# Side-chain changes in a minibinder for a response regulatory domain

The target is a response regulatory domain-containing protein from Alphaproteobacteria.

Target sequence: MSPLVILVVEDEPILRLDAVDLLTDAGHIVLEAANADEAIALLETRPDITVLFTDIEMPGSMDGMKLARAVRDRWPPVMIIVASGRVLPGAGELPDNVPYLPKPYSPEAMLKAVCD

Starting binder sequence: SEAARLEQEYAEEMYGALKQFRGDREIEEILLEIRLEYKEWREEGGSDEALARELIARLRALRQ

Here is the predicted structure of the unmutated complex.
């Protein structure tokens, strides 16, 4: 199984480190961003990114929901997974076919989500 | 299993602590230290249940 190139977008440094460690230990190549602007910059320069894993509740000019929509529109092959501390995002706010992972998520749930 | 229960309990307490203490650099350093011990616990297969309970108790004490 070829390693995935996964972009993790998470503003909280400890949660970001946990996600990076978990995915790296599973054999994937992991890029990290603290906000949507950093994520867009990486996507514009790294065509090998195949998965976006993003927290939807981020401070800044663009939240994770807007990031998810932009990535679906500009990079359709990229698989998008969103994480949130809320049980359900508002109706119609996520792009179609975007898996949702409630925080705090287990290591098993994260690993399964990226390999779907 | 007890390890799976401890992992869930740790995740809930750490997430809560991170939300509660956002911007408090001294506490955030303590949380990072707890996170590093938890990573070791998980890498060793989660067998030292007393260590995991201690980490959870430290998180709860901070949040009090």
């Amino acid at each position: 199984m070829s390693p995935l190139v996964i972009l993790v977008v998470e503003d909280e440094p400890i949660l970001r480190l946990d996600a990076v460690d978990l995915l790296t230990d599973a054999g994937h190549i992991v890029l990290e961003a603290a906000n949507a602007d950093e994520a867009i910059a990486l996507l514009e320069t790294r065509p090998d990114i195949t998965v976006l894993f993003t927290d939807i509740e981020m401070p800044g000019s663009m939240d994770g929901m807007k990031l998810a929509r932009a990535v679906r529109d500009r990079w359709p092959p990229v698989m998008i997974i969103v994480a949130s501390g809320r049980v359900l995002p508002g109706a119609g706010e996520l792009p179609d076919n975007v898996p949702y992972l409630p925080k705090p998520y287990s290591p098993e749930a994260m690993l399964k989500a990226v390999c779907d | 299993s007890e390890a799976a229960r401890l992992e869930q309990e740790y995740a809930e307490e750490m997430y809560g602590a991170l939300k509660q203490f956002r911007g408090d650099r001294e506490i955030e350093e303590i949380l990072l230290e707890i996170r590093l011990e938890y990573k070791e616990w998980r890498e060793e297969g989660g067998s030292d249940e007393a260590l995991a309970r201690e980490l959870i108790a430290r998180l709860r004490a901070l949040r009090q």

All structures here, and every change's effect on binding, are computed rather than measured.

## Facing the target helix around Ile14 and Asp21

How is binding affected by phenylalanine in place of the binder's Leu32?

Result: Negatively, by prediction. In the template, meaning the best design so far, Leu32 rests against target Ile14. The variant has no reliable placement on the target. Phenylalanine is also hydrophobic, so its bulk or shape may be the problem.

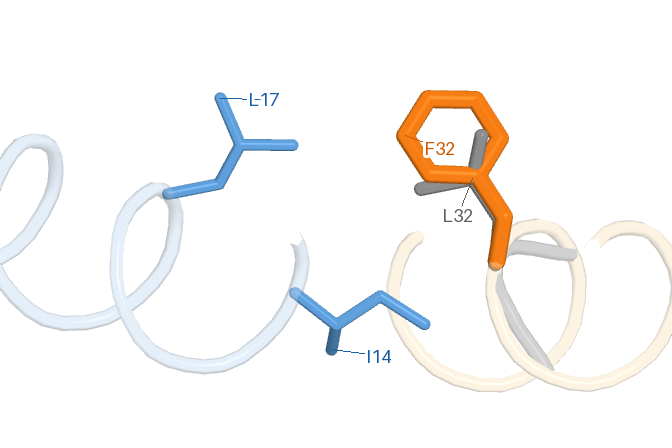
Phenylalanine (orange) in place of Leu32 (gray), overlaid on the template's pose, with target Ile14 and Leu17 (blue). Throughout, dashed lines are the polar contacts of just the one model drawn; the text counts only contacts that most of the models share.

Is asparagine in place of binder Arg35 harmful or helpful to the complex?

Result: Harmful, in the model. Arg35 lies against target Ile14 and Leu17, hydrogen-bonds to the Leu17 backbone, and forms salt bridges with Asp18 and Asp21. Asparagine is probably too small to cover that surface, and the variant's position is uncertain.

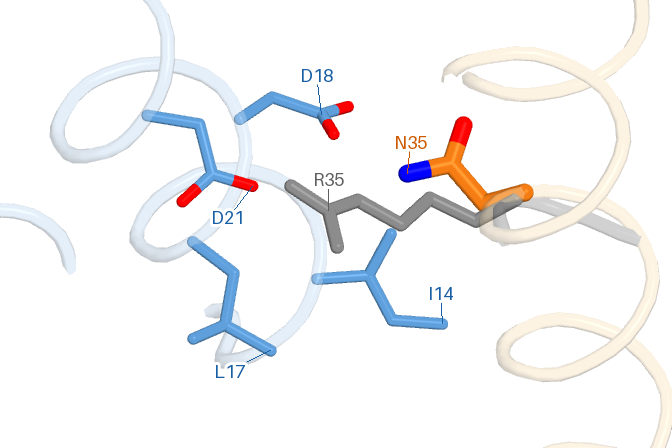
Asparagine in place of Arg35, overlaid on the template's pose, with target Ile14, Leu17, Asp18 and Asp21.

Would lysine in place of binder Leu18 be favourable or unfavourable for binding?

Result: Unfavourable, as computed. Leu18 nestles against target Glu12, Ile14 and Leu15. Although lysine could in principle pair with the glutamate, no dependable complex emerges, suggesting that this patch needs nonpolar contact more than an opposite charge.

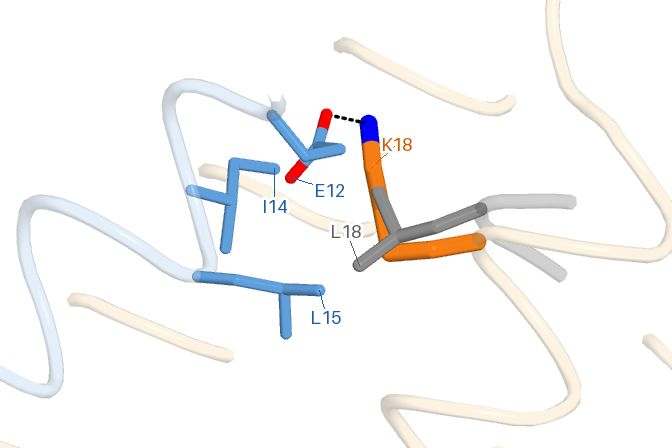
Lysine in place of Leu18, with target Glu12, Ile14 and Leu15.

How does binding respond to isoleucine in place of binder Lys39, together with alanine in place of Glu43?

Result: It is predicted to weaken. Lys39 leans on target Asp21, while Glu43 has no consistent partner. The variant cannot be placed with confidence, and this step does not separate the two changes.

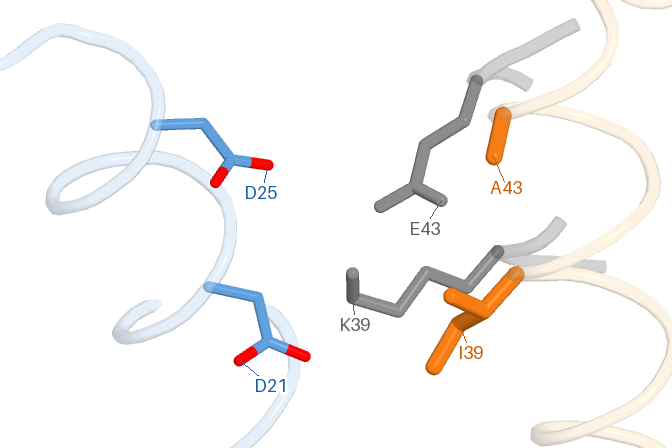
Isoleucine and alanine in place of Lys39 and Glu43, with target Asp21 and Asp25.

Does aspartate in place of binder Leu31 harm or help the complex?

Result: It harms the modelled complex, leaving its arrangement uncertain. Leu31 only grazes target Ile14, so lost contact explains little. Aspartate may destabilise the binder's helix or be repelled by the acidic target surface.

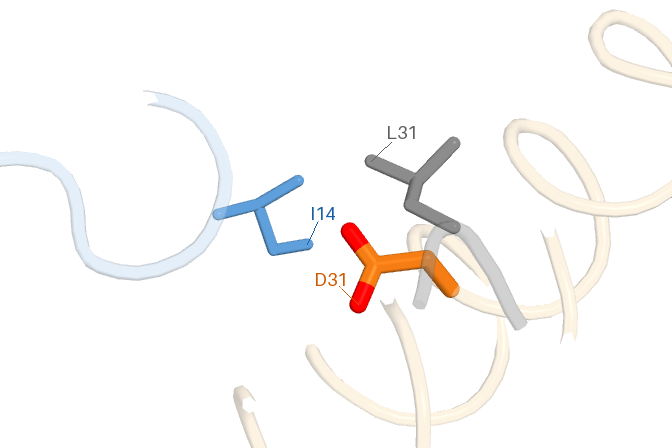
Aspartate in place of Leu31, with target Ile14.

Is serine in place of binder Lys39 favourable or unfavourable for binding?

Result: Neither; it looks neutral in the prediction, and the template keeps lysine. Serine only brushes target Asp21, where lysine rests against it, so that contact appears to contribute little in this template.

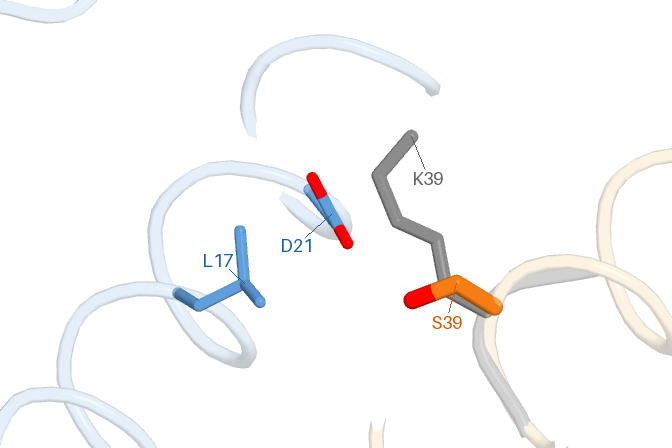
Serine in place of Lys39, with the template overlaid on the new pose, beside target Leu17 and Asp21.

What happens to binding with tyrosine in place of binder Ala11 and leucine in place of Arg35?

Result: Predicted binding falls, with no trustworthy pose. Ala11 makes only glancing contact with target Pro104, whereas Arg35 spans target Ile14, Leu17, Asp18 and Asp21. Tyrosine might crowd the first site, or leucine might cover too little of the second.

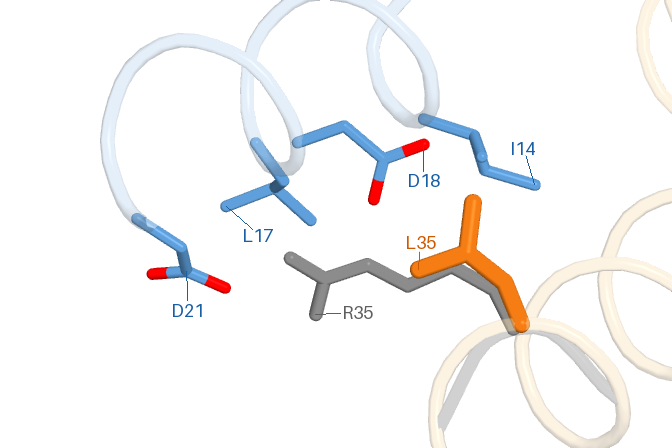
Leucine in place of Arg35, overlaid on the template's pose, with target Ile14, Leu17, Asp18 and Asp21.

Is serine in place of binder Leu32 harmful or helpful?

Result: Harmful, by computation, and the binder's placement becomes doubtful. Small, polar serine probably cannot cover target Ile14 as leucine does. Taken with phenylalanine, it suggests that both size and hydrophobicity matter here.

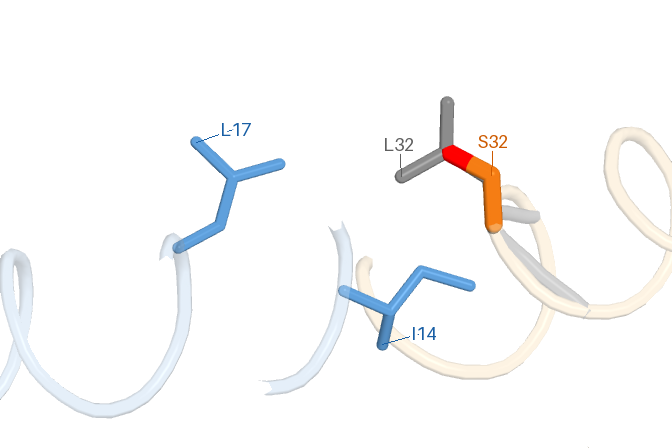
Serine in place of Leu32, overlaid on the template's pose, with target Ile14 and Leu17.

Does asparagine in place of binder Leu18 favour or disfavour binding?

Result: It disfavours predicted binding, and no clear pose is found. Asparagine is near leucine in size but polar, so, like lysine, it seems a poor partner for target Ile14 and Leu15.

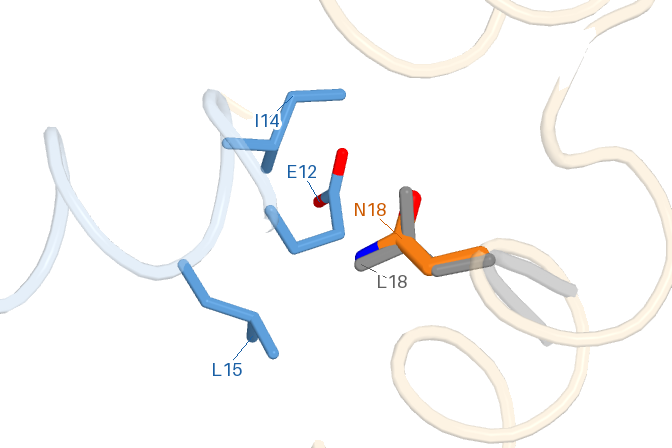
Asparagine in place of Leu18, overlaid on the template's pose, with target Glu12, Ile14 and Leu15.

## Beside the target's Lys103 and Pro104

How is binding affected by tryptophan in place of binder Tyr15, along with lysine in place of Glu43?

Result: Hardly at all, in the model, so neither change is kept. Tryptophan retains tyrosine's contacts with target Lys103 and Pro104 and trades Leu15 for Gly85. Binder Lys43 finds no lasting partner, though Lys39 gains a salt bridge to target Asp21.

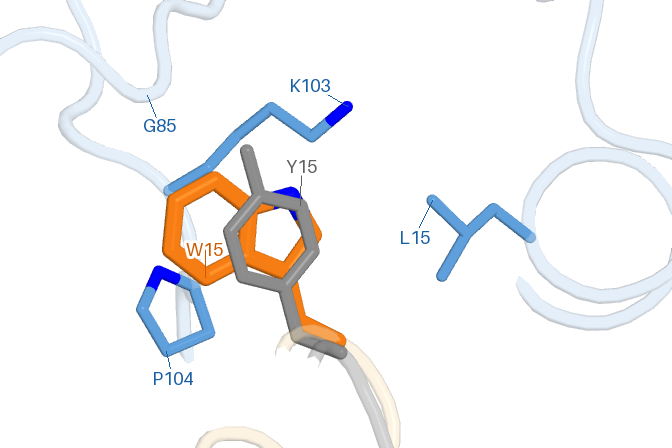
Tryptophan in place of Tyr15, with target Leu15, Gly85, Lys103 and Pro104.

Is histidine in place of binder Tyr15 harmful or helpful to the complex?

Result: Harmful, as predicted, with no convincing pose. Tyrosine reaches target Leu15, Lys103 and Pro104. Histidine's smaller, more polar ring may fill this site less well than either tyrosine or tryptophan.

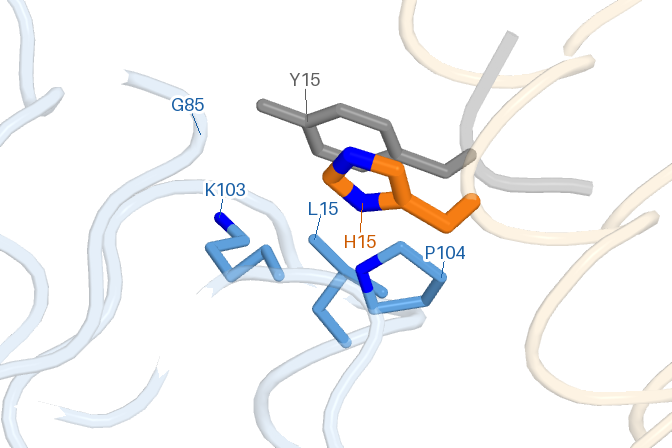
Histidine in place of Tyr15, with target Leu15, Gly85, Lys103 and Pro104.

## The centre of the interface

Would tyrosine in place of binder Arg35 be favourable or unfavourable for binding?

Result: Favourable, by a large predicted margin, and this variant replaces the starting design as the template. Tyr35 gives up arginine's salt bridges and backbone hydrogen bond but lies against target Ile14, Leu17 and Asp18. Elsewhere, binder Tyr15 reaches target Gly85, and binder Arg42 gains a salt bridge to target Asp18 and contact with Leu22. The broad ring plausibly suits this helix face while freeing Asp18 for another arginine.

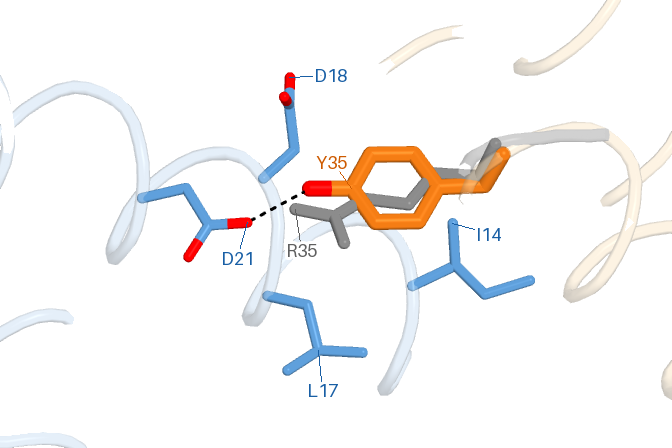
Tyrosine in place of Arg35, with target Ile14, Leu17, Asp18 and Asp21.

How does binding fare with alanine in place of binder Leu18 and glutamate in place of Leu32?

Result: Far worse, by prediction, and the complex loses any reliable arrangement. Both leucines touch target Ile14. Shrinking one and charging the other probably strips away its hydrophobic cover, though each change's share is unknown.

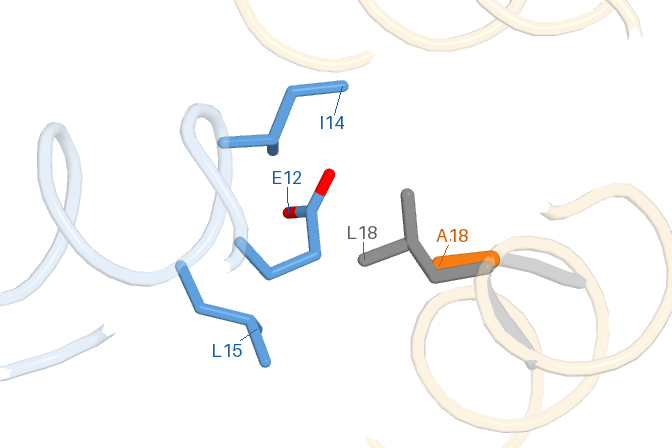
Alanine in place of Leu18, overlaid on the template's pose, with target Glu12, Ile14 and Leu15.

Does methionine in place of binder Tyr35 harm or help the complex?

Result: It greatly harms computed binding and leaves the pose unresolved. Tyrosine presents a rigid, flat face to target Ile14, Leu17 and Asp18. Flexible methionine lacks both ring and hydroxyl, suggesting that hydrophobicity alone is insufficient.

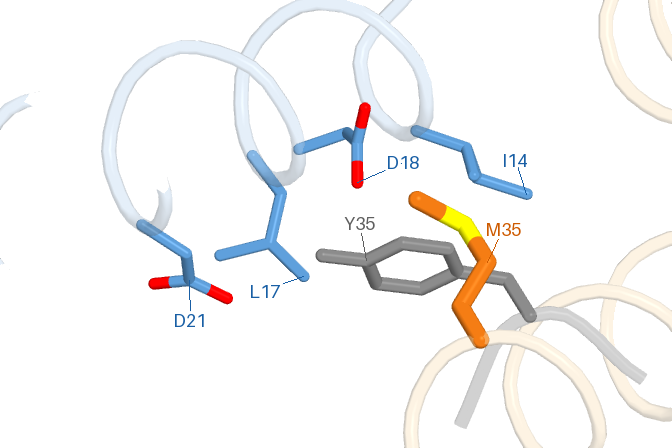
Methionine in place of Tyr35, with target Ile14, Leu17, Asp18 and Asp21.

## The target's aspartates and the rim of the site

Is arginine in place of binder Glu43 favourable or unfavourable for binding?

Result: Favourable, in the prediction, and the change joins the template. Glu43 sits near the like charge of target Asp25, whereas Arg43 forms salt bridges with target Asp21 and Asp25. Binder Tyr35 also gains a hydrogen bond to the backbone of target Asp18. Turning repulsion into attraction is the likely benefit. The earlier lysine here, part of a neutral pair of changes, belongs to a design in which this position makes no steady contact.

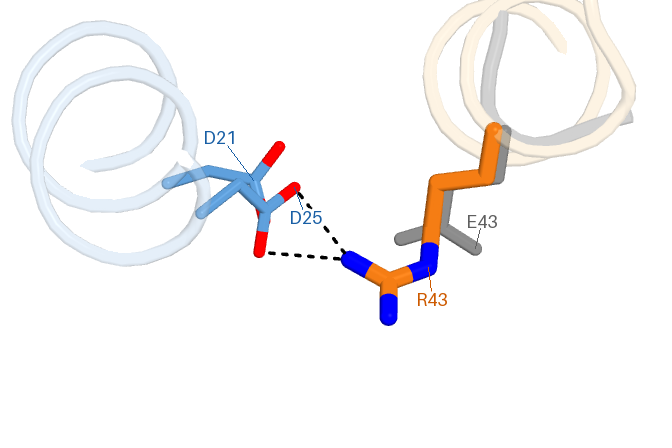
Arginine in place of Glu43, with target Asp21 and Asp25.

How is binding affected by valine in place of binder Leu32, plus asparagine in place of Arg42?

Result: Very negatively, as modelled, with no credible placement. Leu32 meets target Ile14, while Arg42 pairs with target Asp18 and Asp21 and touches Leu22. Both replacements are shorter, and asparagine is uncharged, so either could account for the loss.

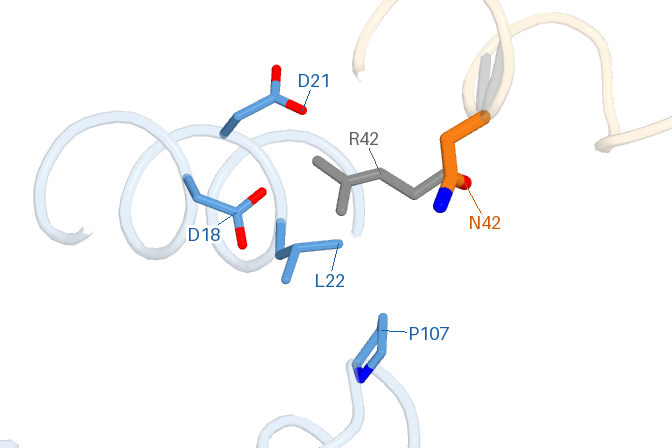
Asparagine in place of Arg42, overlaid on the template's pose, with target Asp18, Asp21, Leu22 and Pro107.

Is phenylalanine in place of binder Glu7 harmful or helpful?

Result: Harmful, by prediction. Glu7 just skims target Pro107, and phenylalanine settles against both Ser106 and Pro107. However, binder Arg42 and Arg43 lose their salt bridges to target Asp21, and binder Tyr35 moves its hydrogen bond from the target's Asp18 backbone to Asp21. Added contact at one edge may cost more valuable interactions elsewhere.

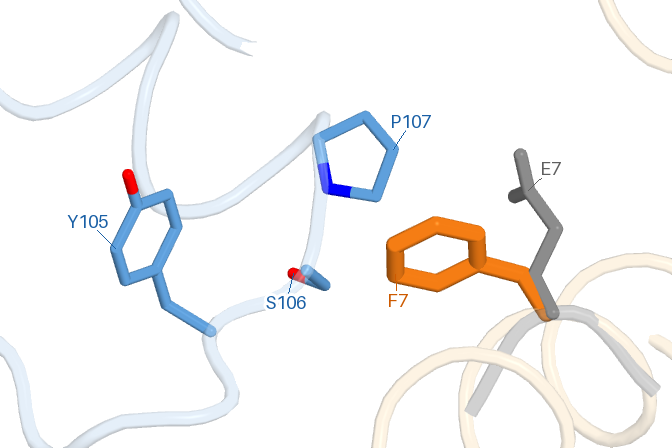
Phenylalanine in place of Glu7, with target Tyr105, Ser106 and Pro107.

Are arginine in place of binder Lys39 and alanine in place of Glu44 together favourable or unfavourable?

Result: Favourable for predicted binding, and both are kept. Arg39 preserves lysine's contact and salt bridge with target Asp21, and position 44 has no regular partner before or after. Binder Tyr35 switches its hydrogen bond from the target's Asp18 backbone to Asp21. Binder Arg43 now rests against target Asp25, while binder Arg42 loses its bridge to Asp21. These mixed shifts do not clearly explain the gain, and neither change can be credited alone.

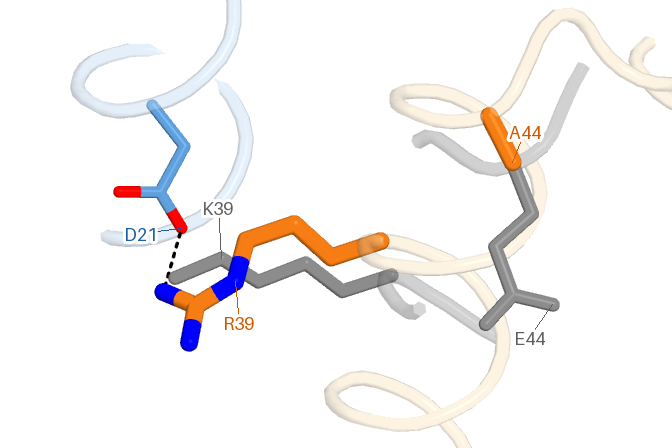
Arginine and alanine in place of Lys39 and Glu44, with target Asp21.

## The whole interface

The best design overall carries Tyr35, Arg39, Arg43 and Ala44. It has a confidently modelled interface and is predicted to bind far better than the start.

Final binder sequence: SEAARLEQEYAEEMYGALKQFRGDREIEEILLEIYLEYREWRRAGGSDEALARELIARLRALRQ

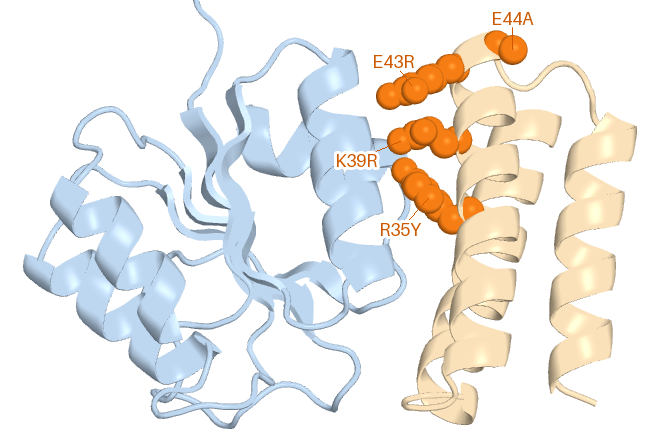
The final complex, with the target pale blue, the binder pale orange and the side chains that differ from the start as orange spheres.

What does this target want from a binder?

The predictions favour a hydrophobic centre flanked by positive charge. Binder Leu18 and Leu32 cover target Ile14, and every variant replacing either fares worse. At binder position 35, tyrosine is the best residue tried, lying along the target helix and hydrogen-bonding to Asp21. Position 15 suits a large aromatic ring against target Lys103 and Pro104.

Around that centre, the favoured design pairs binder arginines with target aspartates: Arg22 with Asp11, Arg39 with Asp21, Arg42 with Asp18 and Arg43 with Asp25. Of these, only Arg43 is tested by a single change.

In the binder, the predictions argue against polar residues at 18 and 32, phenylalanine at 32 or 7, aspartate at 31, histidine at 15, asparagine or methionine at 35, and a negative charge facing target Asp25.